Q: The target is a lipocalin-like domain-containing protein from Bacteroidota, possibly a single domain of it: MKIKIILLTLCTTTFLACVRSPQIEETTVALKGTWQLLSATTLDKGKSTVIDFTKGNKRMIKIINDTHFAFLNHDLDTAKNSNDRFDAGGGRYKLAGNEYTEYLDFYKDKNWEGKTFNFKVSIHKDTLIQTGMEKVEAAGVDRVITEKYVRVKENLH

The starting design is an 89-residue minibinder: SEELLELLNYIDVGVWALKIGGIYIESADEAVDLLDDAIDEAEDEASLEAIRELIRELAEIFGEPETPEERRIFRRIERAARRLARRQQ

Structure prediction before any mutation:
């Protein structure tokens, strides 16, 4: 038996001169780098789908510098005869704490290009998790997506 | 510590992803593994309380398990909760 107490608060705007606690630096996720996608999980209308990128039939990397992100996505399944085996895009981003916003400035599908997507991100060791909602009504997309990446090391041999 | 804070933030995003984004057994196993590490590393009450809240949230996700794998995950969550309770006594 679970009892939930829902506290409804009425907010009044009051300027209060508060002495803040000792200055604690906000922790910003160290998102810059090159990342290789390991898996993508989507939840769309109650249906969960997992795509495993570690099987060698798909490859995606994401590159994040000071101002922009870019992704390169390649379906390596040679049995497909689709022109859509290669996919890429990118744009500007903002990062505040763990709140990561992508502005998809460059993409081939006009239903997606120009959209803004908000994610939460976090890094533990060399693993990045990114999750958020993607809604593109013109493309019939309304889902939660979670992506897990591993950092690509600078001296890759 | 800064390392523990990073770990707790990563677990928090992972649990949130399971809550809203669908159950993926490997991710649930990872979350429990990392919670076990956090329990071992925590040295103050604030960290222990943060861990307790994460365990509570994960237990809500798996509280009515339907498959053998989900029941296995729930037993792991219960074990982590007991380990945490011993740390808080």

Where do they meet?

A: Mostly along the target's strands. The binder's first helix lays Leu7, Tyr10, Val13, Trp16, Ala17 and Ile20 across them, while its Tyr24 touches target Val50 and its Glu30 forms a salt bridge with target Lys148. All structures and binding outcomes here are computed, not measured.

Q: Binder Val13 rests against target Lys120, Ser122 and Ile129. Can I order V13W without worrying about losing binding?

A: No, predicted binding drops sharply. The mutant cannot be placed reliably on the target, perhaps because the indole is too large for this spot.

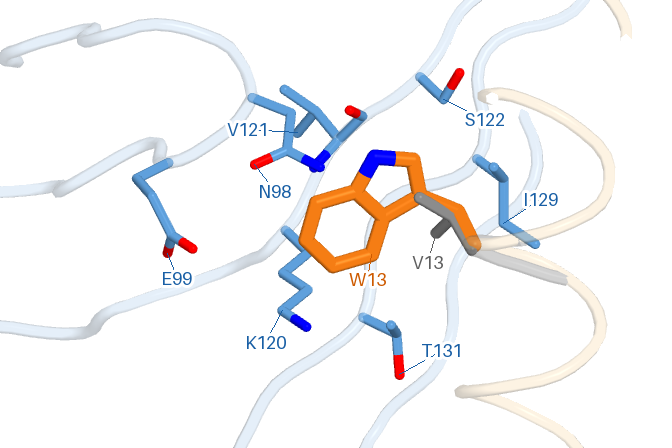
V13W overlaid on the earlier pose near target Lys120, Ser122 and Ile129, with the old side chain gray, the new one orange and target residues blue. Throughout, dashed lines are the polar contacts of just the one model drawn; the text goes by what most predictions agree on, which may be fewer bonds.

Q: Would the subtler V13I, against those same three residues, be a gain or a loss?

A: A predicted loss, again with no dependable pose. Even one extra carbon seems to crowd the site, so Val13 stays.

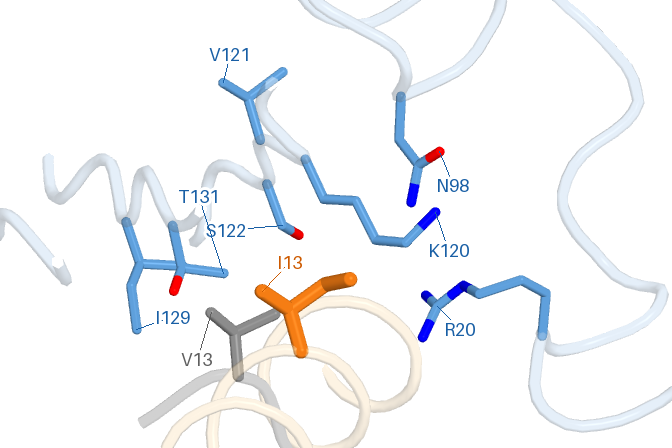
V13I beside target Lys120, Ser122 and Ile129.

Q: Asn9, in the binder's first helix, only grazes target Ser122. Would N9D strengthen the grip?

A: Yes, the modelled grip is much stronger, and this becomes the working design. Asp9 also just grazes Ser122, so the contacts don't explain the gain.

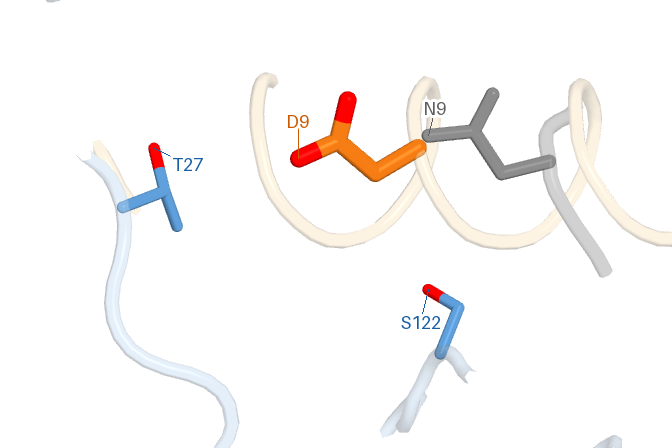
N9D near target Ser122 and Thr27.

Q: In that helix, Leu7 leans on target His124, and Lys19 has no lasting contact. Does the L7N, K19R mutant bind less well than the working design?

A: Yes, far less well in the prediction, with no reliable pose. Polar asparagine may cover the histidine ring poorly, though the two mutations can't be separated.

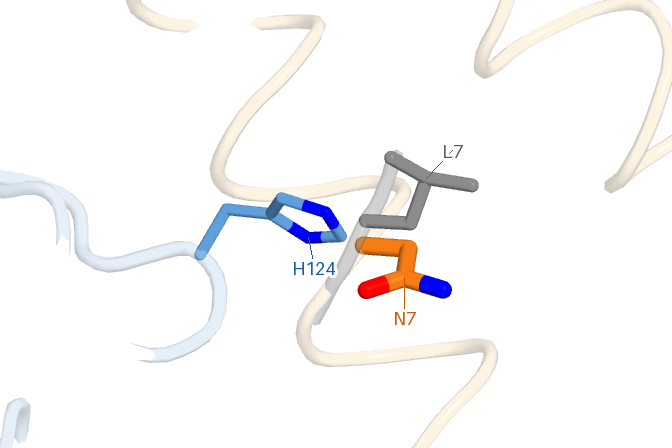
L7N beside target His124.

Q: Further along, binder Ala17 meets target Thr131, and binder Ile20 meets target Val144. Can I safely order A17L with I20D?

A: No, binding is expected to fall steeply, and the binder's placement becomes uncertain. Leucine may overfill alanine's space, or aspartate may put a charge against nonpolar valine.

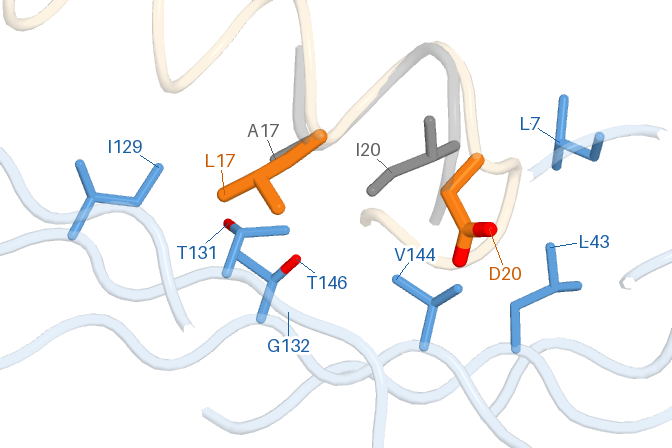
A17L and I20D overlaid on the earlier pose near target Thr131, Val144 and Thr146.

Q: Binder Trp16 covers target Lys120 and Thr131, while Glu49, in the binder's third helix, has no steady partner. Is W16M with E49T a gain or a loss?

A: A large predicted loss. Met16 keeps Lys120 but loses Thr131, and Thr49 gains nothing. The broad indole is probably better at spanning both target residues, although E49T could contribute.

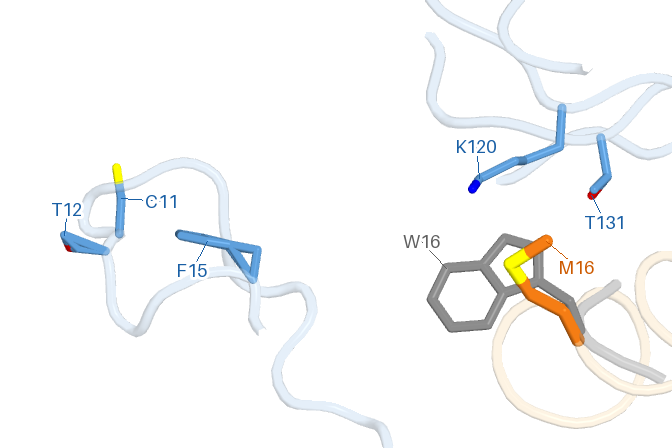
W16M near target Lys120 and Thr131.

Q: Binder Gly22, in a loop, brushes target Leu43, and Glu53, in the third helix, makes no stable contact. Would G22A with E53P tighten the grip?

A: No, the computed grip is far weaker, and no trustworthy pose emerges. Proline may disrupt the helix, or the loop may need glycine's flexibility.

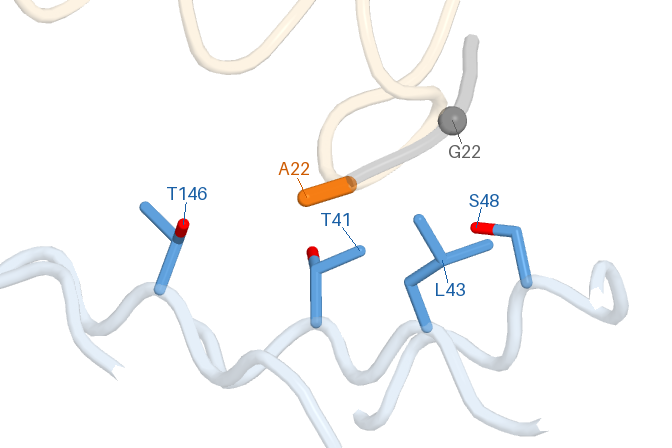
G22A near target Thr41 and Leu43.

Q: Neither Asp12 in the binder's first helix nor Asp37 in its second holds onto the target. Does the D12E, D37E mutant bind less well?

A: No, it is predicted to bind better, and both mutations join the working design. Glu12 still has no steady contact, while Glu37 just reaches target His124 and Lys125. The longer acid may feel the lysine's charge, but neither mutation is tested alone.

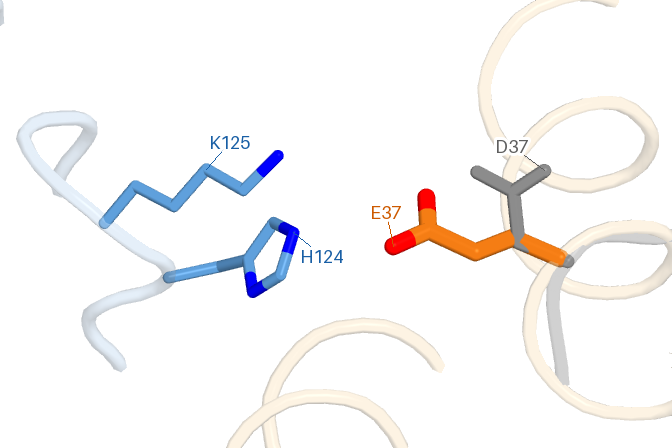
D37E near target His124 and Lys125.

Q: Gly14, in the binder's first helix, lightly touches target Ile129. Can I order G14Q without risking binding?

A: No, predicted binding drops. Gln14 settles against Ile129, but binder Tyr24 loses a contact it has with target Thr41 in the working design. Filling this space is apparently not enough.

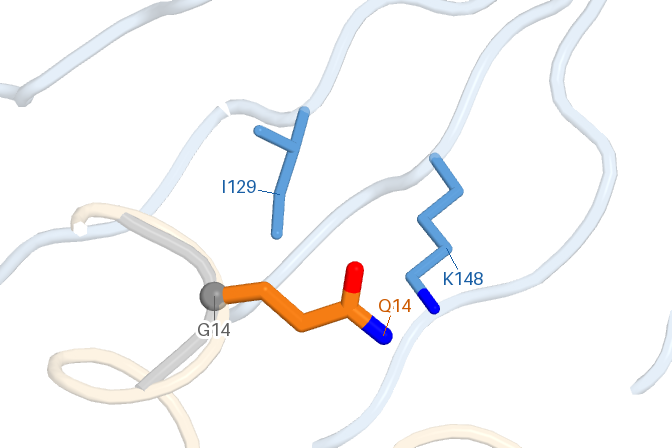
G14Q near target Ile129 and Lys148.

Q: Binder Leu7 sits on target His124, and binder Glu37 skims that histidine and Lys125. Would L7Q with E37D be a gain or a loss?

A: A heavy loss, as modelled. Gln7 still meets His124, but Asp37 falls out of contact. A more polar partner for the ring and a shorter acid could both cost something.

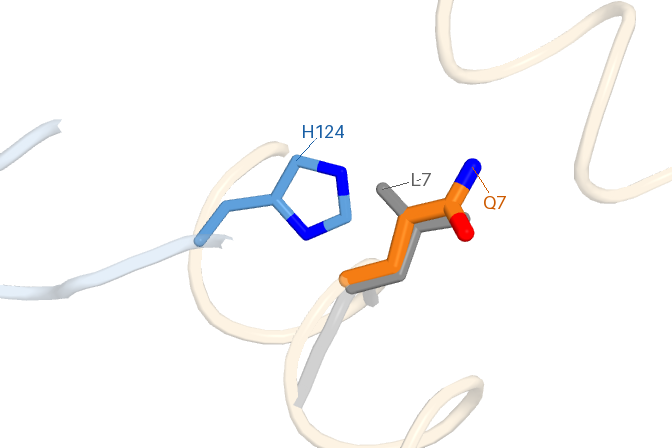
L7Q beside target His124, with the old binder overlaid on the new pose.

Q: Binder Gly14 grazes target Ile129, and the binder's loop residue Tyr24 lies on target Thr41 and Val50. Would G14E with Y24F strengthen the hold?

A: Yes, predicted binding strengthens, and the working design takes both. Glu14 presses on Ile129 and forms a salt bridge with target Lys148, which also gains a hydrogen bond from binder Ser27. Phe24 keeps both contacts and adds target Ser48. Since neutral glutamine fares worse at position 14, the charge plausibly helps, though Y24F may share the credit.

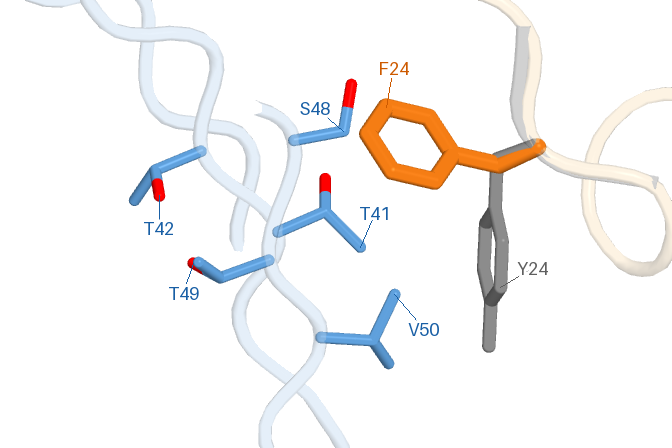
Y24F near target Thr41, Ser48 and Val50.

Q: Ser27, in the binder's second helix, now bonds to target Lys148, and binder Leu7 still meets target His124. Does the L7R, S27G mutant bind less well?

A: Yes, less well by prediction. Arg7 stays on His124, but Gly27 loses the hydrogen bond, and binder Phe24 leaves target Ser48 and Val50. Binder Glu26 gains a salt bridge to Lys148 and binder Leu34 reaches His124, apparently without making up the difference.

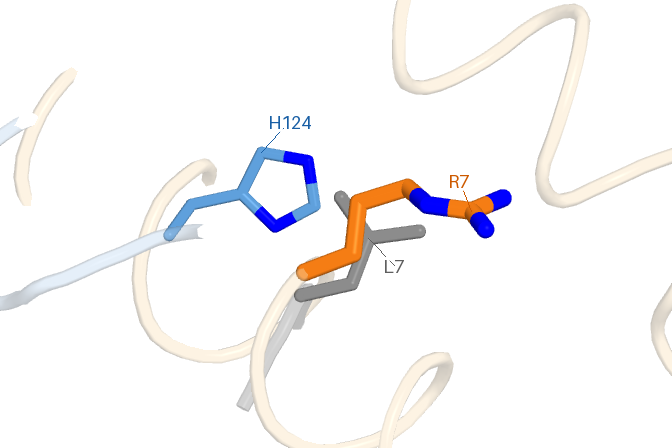
L7R beside target His124.

Q: Can I order L7R with F24Y instead, changing the binder's leucine on target His124 and its ring on target Thr41, Ser48 and Val50?

A: No, expected binding falls a long way. Arg7 again touches His124, while Tyr24 keeps only Thr41. The hydroxyl may keep the ring from seating fully, but arginine could also be responsible.

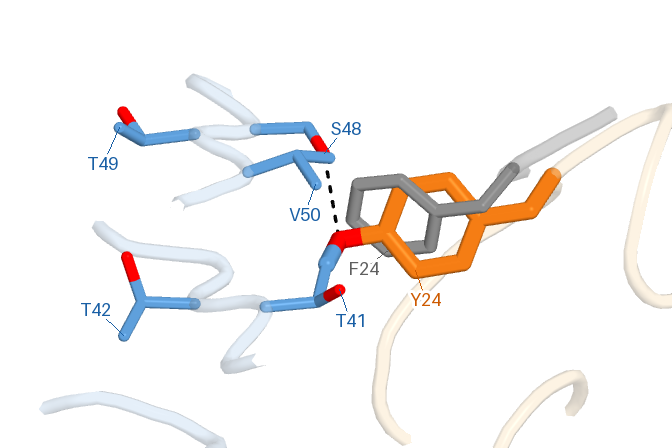
F24Y near target Thr41, Ser48 and Val50.

Q: Binder Asp9 still just brushes target Ser122. Would reverting it with D9N be a gain or a loss?

A: Neither: predicted binding is about the same, and Asp9 stays. Asn9 makes the same faint contact. Aspartate's earlier advantage seems to depend on the surrounding sequence, perhaps mattering less once other interactions are present.

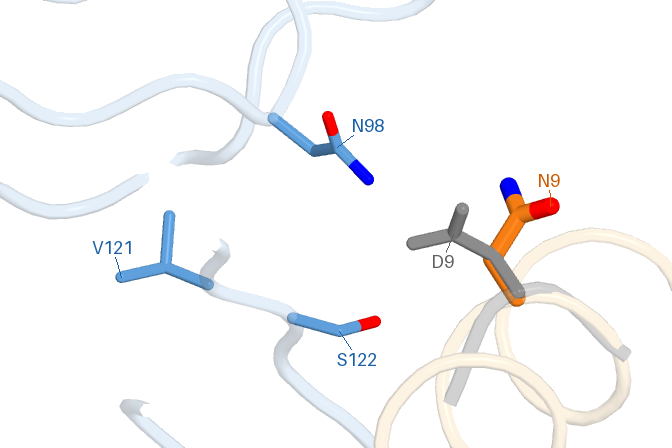
D9N near target Asn98, Val121 and Ser122.

Q: Binder Ala17 nestles against target Thr131 and Thr146, and binder Gly22 skims target Leu43. Would A17S with G22I improve the grip?

A: No, the modelled grip weakens greatly. Ser17 keeps Thr131 and hydrogen-bonds to Thr146, while Ile22 contacts target Thr41, Val144, Ile145 and Thr146. But the binder shifts, and its Phe24 loses target Thr41 and Ser48. Isoleucine may act as a wedge, making local contacts at the expense of the overall fit.

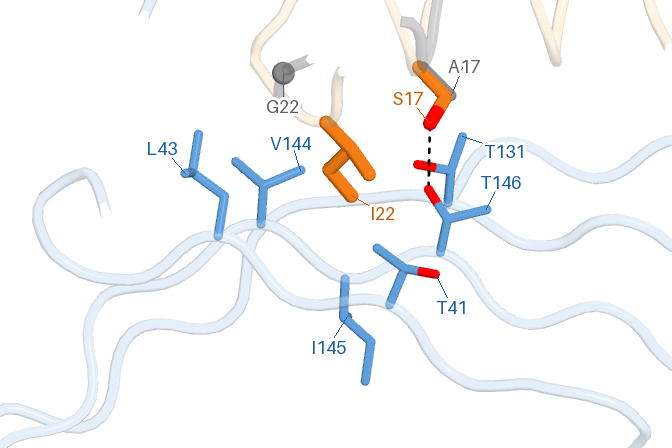
A17S and G22I near target Thr41, Thr131, Val144 and Thr146, with the old binder overlaid on the new pose.

Q: Binder Tyr10 contacts target Ser122, Ile123, His124, Thr127 and Ile129, with a backbone hydrogen bond to Ser122. Gly21, at the end of the same helix, grazes target Leu43 and Val144. Does the Y10Q, G21I mutant bind less well?

A: Yes, computed binding is far poorer, with no convincing pose. Glutamine probably cannot replace the ring's broad surface, and isoleucine may not fit where glycine does.

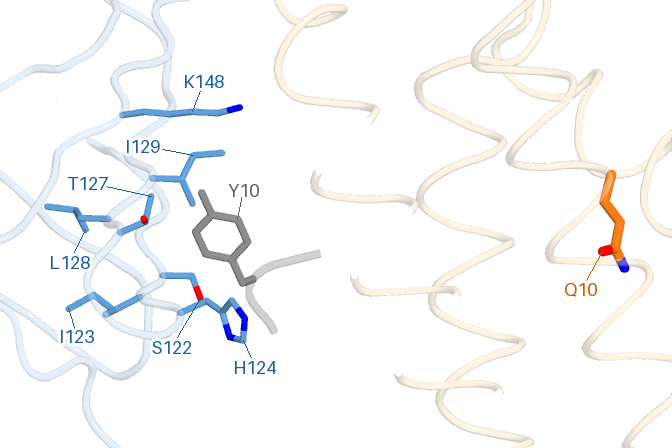
Y10Q overlaid on the earlier pose near target Ser122, His124 and Ile129.

Q: Suppose binder Leu7, on target His124, and Tyr10, on that five-residue patch, both become phenylalanine. Is L7F with Y10F a gain or a loss?

A: A large predicted loss. Both rings keep those partners, and binder Ile20 picks up target Thr131. However, the backbone hydrogen bond to target Ser122 disappears, and binder Val13 loses target Lys120. Either mutation might alter how the helix sits.

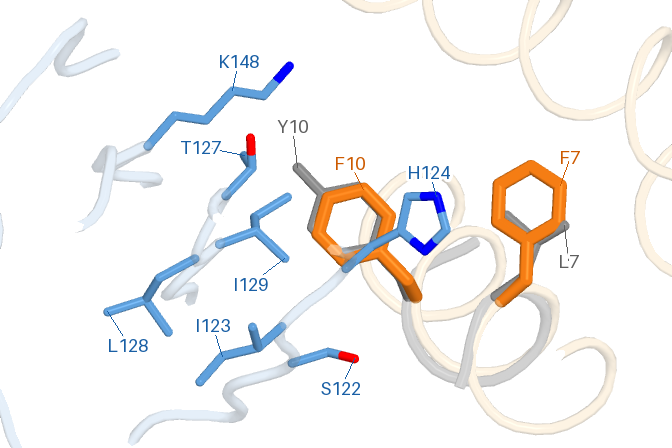
L7F and Y10F near target Ser122, His124, Thr127 and Ile129.

Q: Can I order Y10H alone, changing only the tyrosine on that patch, without losing binding?

A: No, predicted binding drops steeply. His10 hydrogen-bonds to target Ser122 and keeps most contacts, but misses target Thr127, and binder Val13 again loses target Lys120. The smaller ring likely lacks the reach this patch needs.

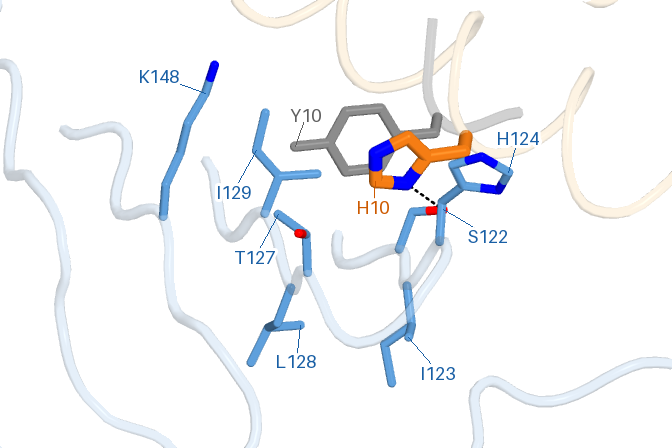
Y10H near target Ser122, His124, Thr127 and Ile129.

Q: Which design ranks highest overall?

A: The one carrying N9D, D12E, G14E, Y24F and D37E, with a confidently modelled interface and far better predicted binding than the start: SEELLELLDYIEVEVWALKIGGIFIESADEAVDLLDEAIDEAEDEASLEAIRELIRELAEIFGEPETPEERRIFRRIERAARRLARRQQ

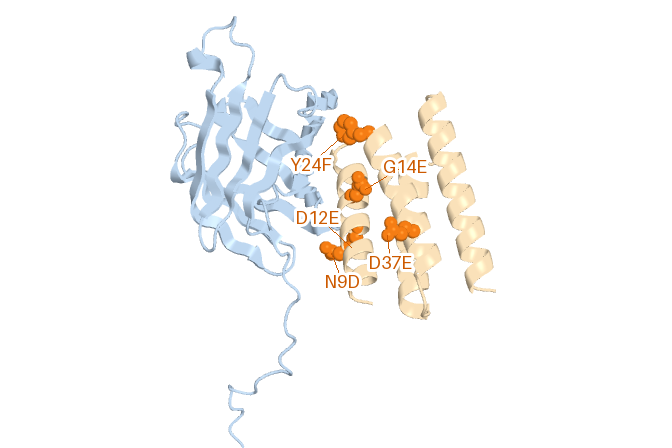
The final complex, with the target pale blue, the binder pale orange and side chains that differ from the start as orange spheres.

Q: So what does this target want from a binder?

A: The predictions favor a closely fitted first helix. The clearest cases are binder Tyr10, spread over the patch around target Ser122, and a compact Val13. Paired mutations also suggest keeping binder Leu7 on target His124, a broad Trp16 across target Lys120 and Thr131, a small Ala17, and a nonpolar Ile20 on target Val144.

Around that core, they favor binder Phe24 on target Thr41, Ser48 and Val50, and acidic or hydrogen-bonding partners for target Lys148, supplied by binder Glu14, Ser27 and Glu30. The longer acids at binder positions 12 and 37 help as a pair.

In the binder, they argue against enlarging Val13 or replacing Tyr10 and, less certainly, against polar residues at 7 or 20 and added bulk at 17, 21 or 22. Extra contacts seem to count for little when they disturb the existing fit.